# Mutating a minibinder against an AtuA-like ferredoxin-fold protein

The target is a bacterial AtuA-like ferredoxin-fold domain-containing protein, possibly just one domain of it. Its site consists mostly of strands, with helix and loop residues contributing, and mixes hydrophobic and charged side chains.

Target sequence: MPNASEVWEVLPLYRVVQARSGDKGDAVDISVFSPNKEVHEALRVELTPERVKAHFGDYVKGSVSRFEVPNLFAFKFVCKDALGGGGAGSLRSDNLGKSFSANLLRMSVNLPVKFASQSKIFSR

Starting binder, 86 residues: DEEDEDEEEDEDDREEAERVFDIEDEALDIFSDVLFDGIDDDDIDDTLRRIRRLARRNPGHRPIFERFWNALIDLYRQAKREARRR

Predicted starting complex, target first:
């Protein structure tokens, strides 16, 4: 019954989740926080390390690994050899620490449309 | 010439959303640091104090901060278990 009318669309991540990133040596760590378990479980399927690496292209020359933190509804991506990337090529070099997460949030994935109409703030 | 076109949206709702976002934003920073650098016996007490301070300043959001508190404890316990298994 609930699933019979569920509509999926290709949605940009910024409609659905929040993210942070930071440099760690030659790597960039990106944290992705879902507002609830349902979003987190859908992204476990849709937001894979392979898709993240493909999204960044030449900005991430090394591997991408994903770690899960289910009690925060969160994923951690470790992107190796990510220096000299998109943030440095923009007009706003002072935002380097946020450039990778902001870039990731523009990535689109296939999700239930209802995820775009709910709060991104942590909820039950 | 300044344009005010998009700033005429409901500023009260925008300010409320920004305030709530800032609360979660600081908490996300705390948890991102834990995810990036780990958490150990030296850092756990200070981190819990930061969460408690956020909760005290935002009494209407207790369930959110209880979730943050519990998540931090679980991450800390998980890190200790993984270190012991090695």

All structures and binding outcomes here come from computation, not measurement.

## S32G

Binder Ser32, in helix 1, rests against target Arg20. What does removing its side chain do?

Result: Predicted affinity is lower. The candidate has no reliable pose, but glycine may both sacrifice packing and loosen the helix.

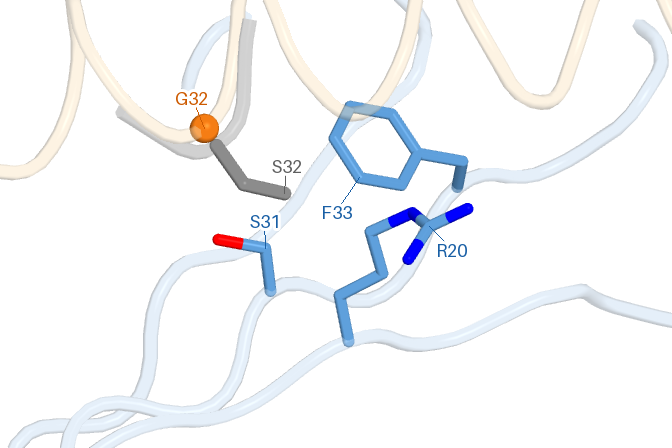
S32G near target Arg20, Ser31 and Phe33, with the old side chain gray, the new residue orange and target residues blue. Each close-up shows one of several predicted models, with close polar atoms joined by dashes; the discussion ignores those that don't recur across predictions.

## F21Y + F31L + F36L

Binder Phe21 grazes target Gln18, Phe31 packs against target Phe33 and Leu72, and loop residue Phe36 meets target Ser21, Lys24 and Asp29. What follows from replacing all three?

Result: Predicted affinity is about the same, so the start remains the running best. The pose is uncertain, leaving this tolerance unexplained.

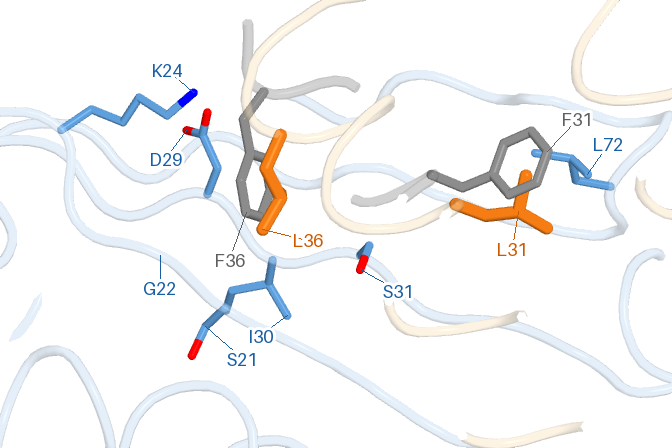
F36L and F31L near target Ser21, Lys24, Asp29 and Leu72.

## E24Q + L28M + F68N

In helix 1, binder Glu24 hydrogen-bonds to target Gln18, and Leu28 nestles among target Gln18, Arg20, Phe33 and Phe122. Binder Phe68, in helix 3, also touches that Phe122. How does this candidate fare?

Result: The mutations are predicted to destabilize the complex. With three changes and no dependable pose, the cause cannot be assigned.

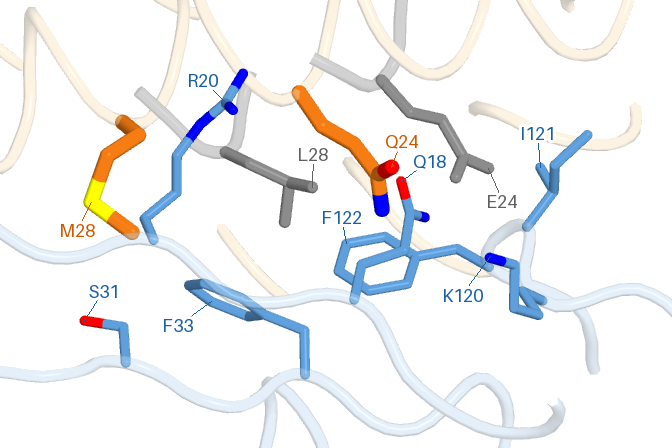
L28M and E24Q laid onto the earlier pose, near target Gln18, Arg20, Phe33 and Phe122.

## E24Q

Binder Glu24 also hydrogen-bonds to the backbone of target Phe122 and leans on target Ile121. What if its acid becomes an amide, with nothing else changed?

Result: Predicted affinity is lower. The new contacts are unresolved, but the carboxylate may be the better hydrogen-bond acceptor here.

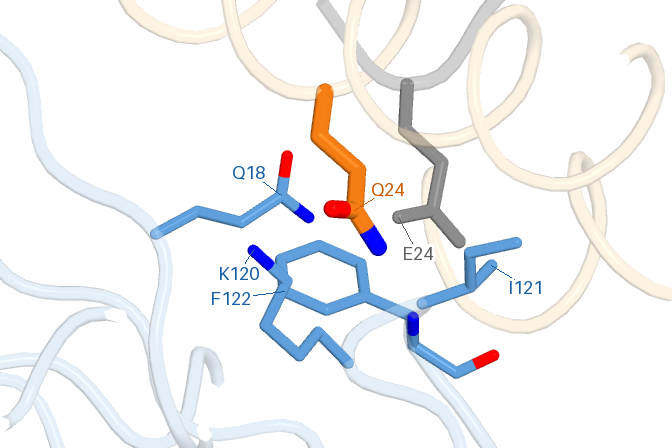
E24Q laid onto the earlier pose, near target Gln18, Ile121 and Phe122.

## F21Y

Binder Phe21, in helix 1, only brushes target Gln18. Does adding a hydroxyl matter?

Result: Predicted affinity hardly moves, and the mutation is not kept. Tyr21 finds no lasting partner, and binder Val20 loses target Ile121, suggesting both contacts are peripheral.

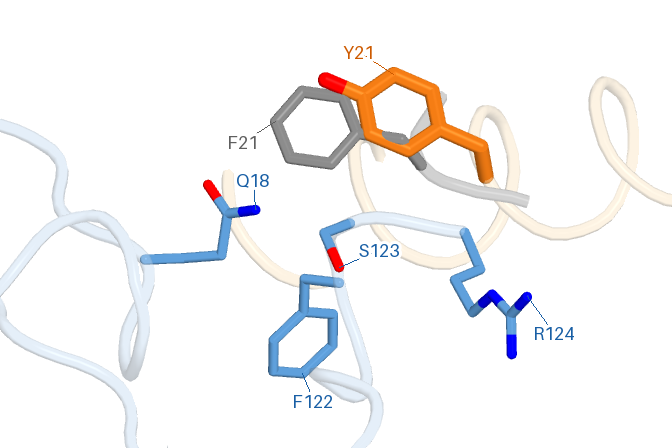
F21Y near target Gln18, Phe122 and Arg124.

## F36Y + R67H + L75V

Binder Phe36 lies against target Ser21 and Asp29, while Arg67 and Leu75 in helix 3 touch target Phe73 and Val69, respectively. What do an added hydroxyl and two shorter side chains do?

Result: Together they are predicted to destabilize the complex. Helix 3 may lose reach, though no trustworthy pose supports this or singles out a mutation.

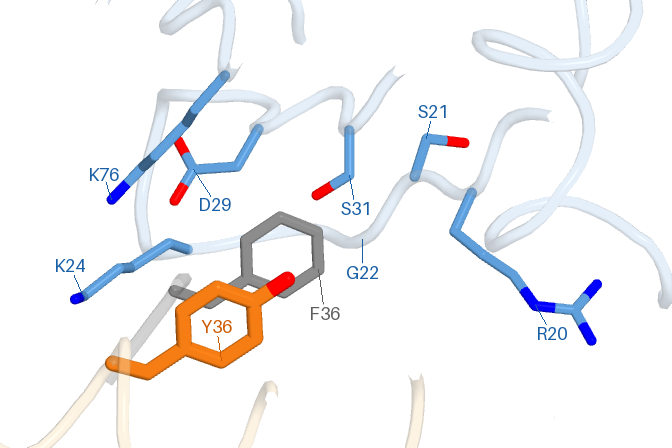
F36Y laid onto the earlier pose, near target Ser21, Lys24 and Asp29.

## D74E

Binder Asp74, in helix 3, hydrogen-bonds to target Asn71. What does a longer acid do?

Result: Predicted affinity is essentially unchanged, so Asp74 stays. Glu74 packs against target Asn71 instead of bonding to it. Binder Val20 loses target Ile121, and binder Glu24 its bond to the target backbone, apparently at little net cost.

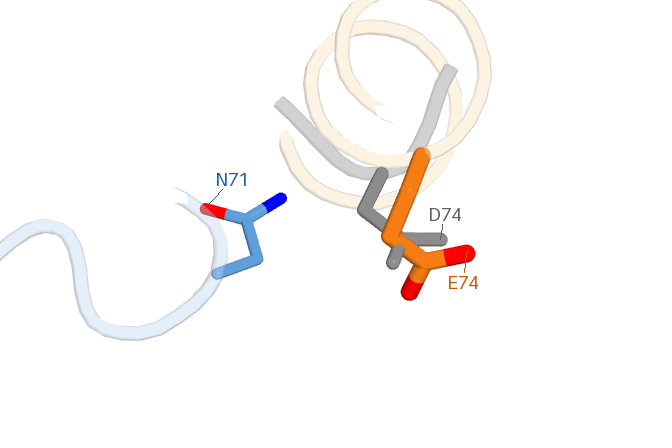
D74E beside target Asn71.

## L28A + S32A + R67S

Binder Leu28 and Ser32 both touch target Arg20, Leu28 also meets target Phe33 and Phe122, and binder Arg67 touches target Phe73. What happens when all three shrink?

Result: This candidate has lower predicted affinity. It cannot be placed reliably; lost packing is a plausible cause, but no mutation is isolated.

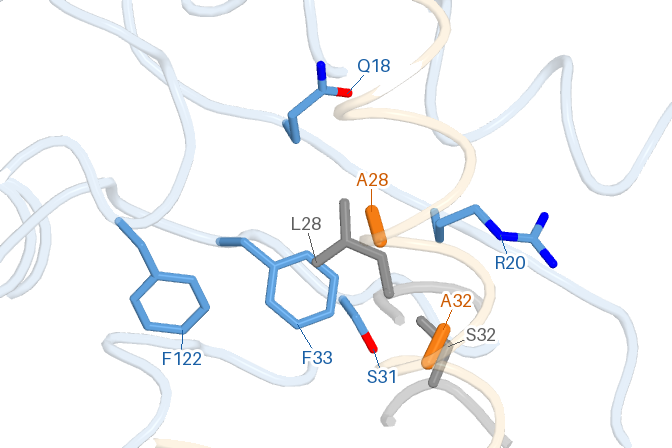
L28A and S32A near target Gln18, Arg20, Phe33 and Phe122.

## L28M

Binder Leu28 sits against the rings of target Phe33 and Phe122. How does methionine, similarly hydrophobic but unbranched, compare?

Result: Methionine is predicted to destabilize the complex. No clear pose emerges, but leucine's compact, less flexible shape may fit better.

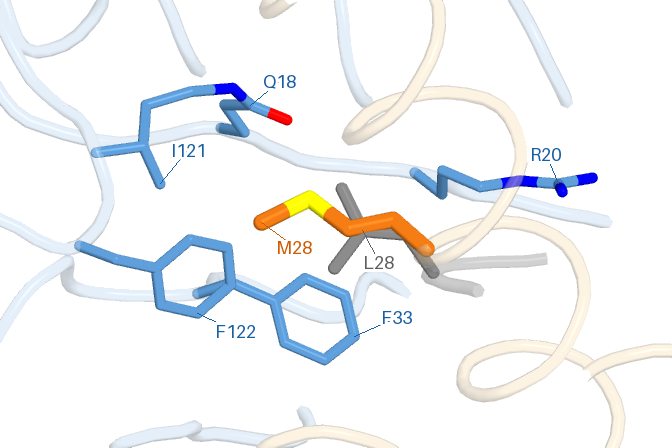
L28M near target Gln18, Arg20, Phe33 and Phe122.

## L35Y

Binder loop residue Leu35 contacts target Phe33 and Val69 and makes a backbone hydrogen bond to target Lys76. What does tyrosine do here?

Result: Predicted affinity is lower. The placement is uncertain; tyrosine's hydroxyl may suit this hydrophobic patch poorly.

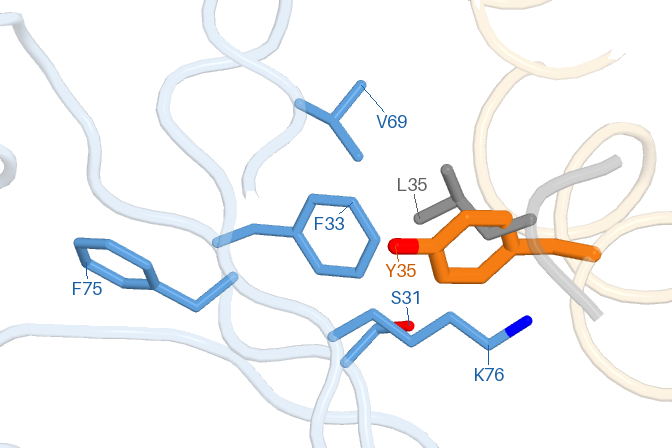
L35Y near target Phe33, Val69 and Lys76.

## E24M

Binder Glu24 combines hydrogen bonding with packing against target Ile121 and Phe122. What if it becomes nonpolar?

Result: The mutation is predicted to destabilize the complex. No pose is dependable, but together with E24Q this suggests the starting interface favors a carboxylate here.

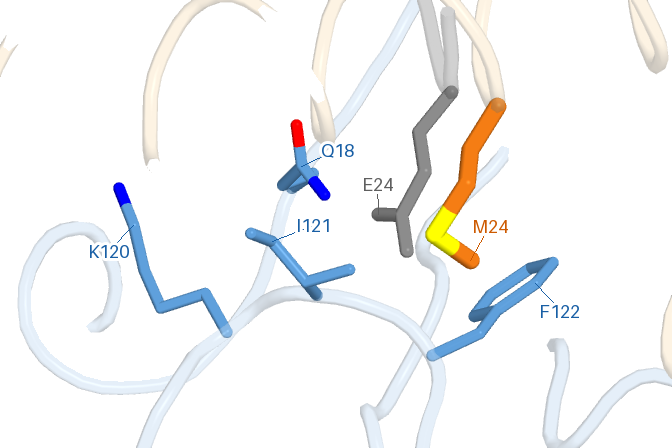
E24M laid onto the earlier pose, near target Gln18, Ile121 and Phe122.

## F21I + L35F + G38D

Binder Phe21 skims target Gln18, Leu35 touches target Phe33 and Val69, and loop residue Gly38 has no consistent partner. What do a branched side chain, a ring and an acid do?

Result: Predicted affinity is far higher, and this candidate becomes the running best. The pose shifts. Binder Ile21 packs against target Ile121, which binder Val20 and Glu24 release. Binder Phe35 lies across target Gly22, Asp23, Lys24 and Asp29, while Asp38 forms a salt bridge and a backbone hydrogen bond with target Lys24.

Binder Val34 and Phe36 gain backbone hydrogen bonds to target Lys76 and Asp29, respectively, and binder Phe31 reaches target Val69. A better seated loop probably explains the gain, though no single mutation can be credited.

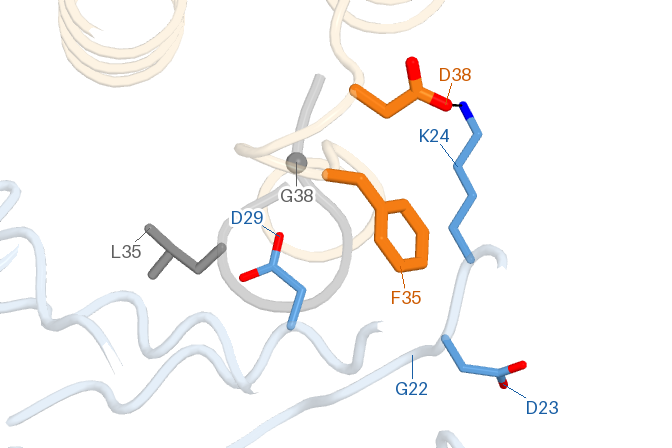
L35F and G38D near target Gly22, Asp23, Lys24 and Asp29, with the old binder laid onto the new pose.

## V34A

Binder loop residue Val34 makes a backbone hydrogen bond to target Lys76. Does trimming it matter?

Result: Predicted affinity stays about level, and Val34 is retained. Alanine keeps the bond, so the side chain seems to add little. Binder Arg67 loses its backbone hydrogen bond to target Asn71 without evident cost.

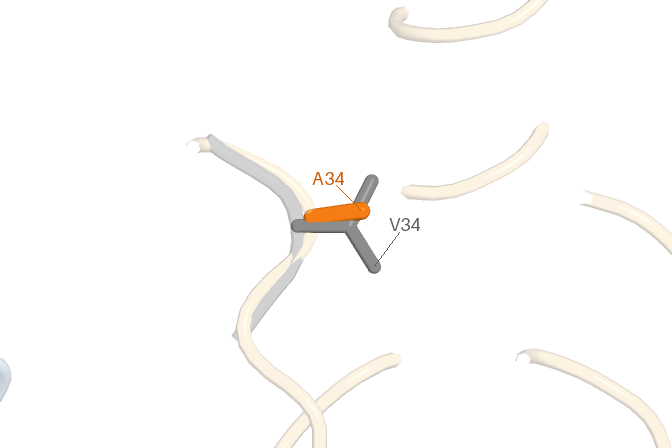
V34A, with no target residue close enough to be drawn.

## E24V + D43E + R67I

Binder Glu24 now packs against target Phe122, Asp43 in helix 2 pairs with target Lys24, and Arg67 hydrogen-bonds to target Asn71 and touches target Leu72. How does replacing them play out?

Result: Predicted affinity is far lower. In a shifted pose, binder Val24 meets target Phe33, Glu43 loses the salt bridge, and Ile67 keeps its packing but no hydrogen bonds. Binder Phe36 also loses its bond to target Asp29. These polar losses may jointly explain the drop.

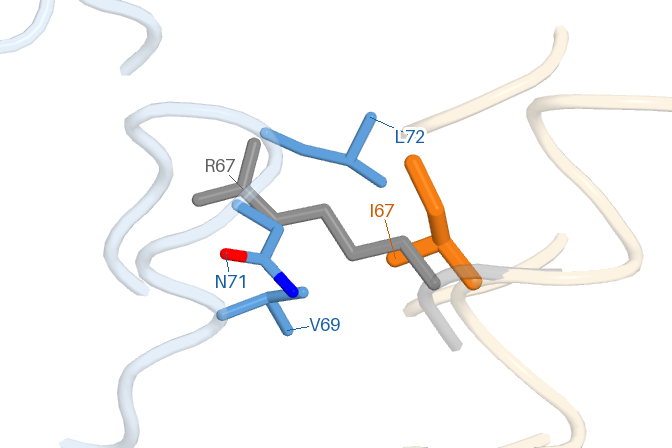
R67I near target Val69, Asn71 and Leu72, with the old binder laid onto the new pose.

## R67S

Binder Arg67 packs against target Asn71 and Leu72 and hydrogen-bonds to the former's backbone. What does serine alone do?

Result: It is predicted to destabilize the complex greatly. Ser67 touches target Phe122 instead, and probably lacks the length to reproduce arginine's packing and side-chain hydrogen bond.

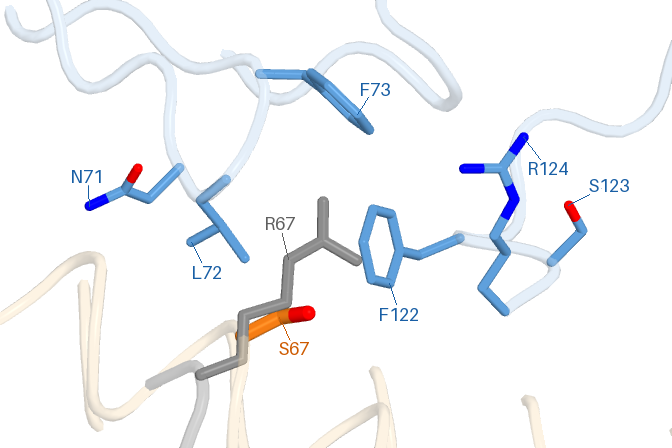
R67S near target Asn71, Leu72, Phe73 and Phe122.

## F36V

Binder Phe36 now rests on target Phe67 and Val78, its backbone bonded to target Asp29. How does a smaller, branched residue compare?

Result: Valine is predicted to stabilize the complex and is carried forward. It keeps those contacts and adds target Lys76. Binder Asp25 and Phe31 gain backbone hydrogen bonds to target Arg20 and Lys76, respectively, and binder Asp37 packs against target Lys80. Valine favors extended backbones and may let the loop lie closer to the target's strands.

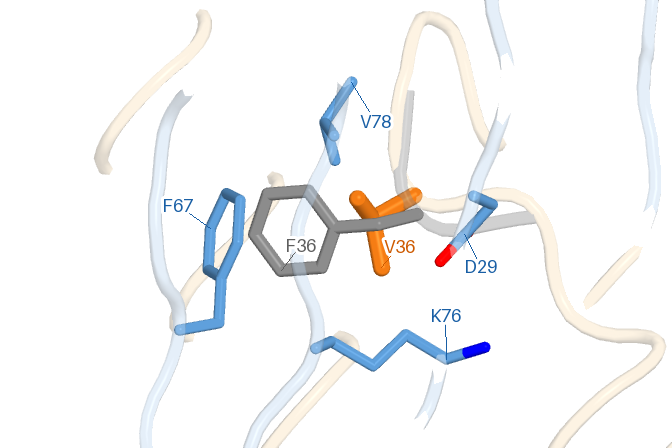
F36V near target Asp29, Phe67, Lys76 and Val78.

## The final design: F21I + L35F + F36V + G38D

This is the best design overall, with far higher predicted affinity than the start.

Final sequence: DEEDEDEEEDEDDREEAERVIDIEDEALDIFSDVFVDDIDDDDIDDTLRRIRRLARRNPGHRPIFERFWNALIDLYRQAKREARRR

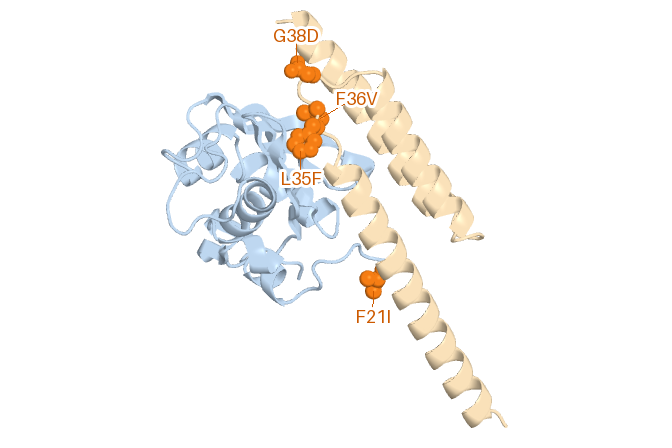
The final complex, with the target pale blue, the binder pale orange and side chains that differ from the start as orange spheres.

## What this target wants

In binder helix 1, the predictions favor Leu28 against target Phe33 and Phe122, with glutamate at 24 and serine at 32, preferences tested singly only in the starting design. Binder Asp25 and Asp29 pair with target Arg20 but are untested.

In the binder loop, they favor backbone hydrogen bonds to target Asp29 and Lys76, a compact valine at 36, and Phe35 in combination with Asp38 and helix 1's Ile21, although Asp38 has no steady contact in the final model. In helix 3, they strongly favor a long hydrogen-bond donor, Arg67, reaching target Asn71.

Binder positions 34 and 74 tolerate the conservative changes tried. The predictions argue against glutamine or methionine at 24, methionine at 28, glycine at 32, tyrosine at 35 and, especially, serine at 67.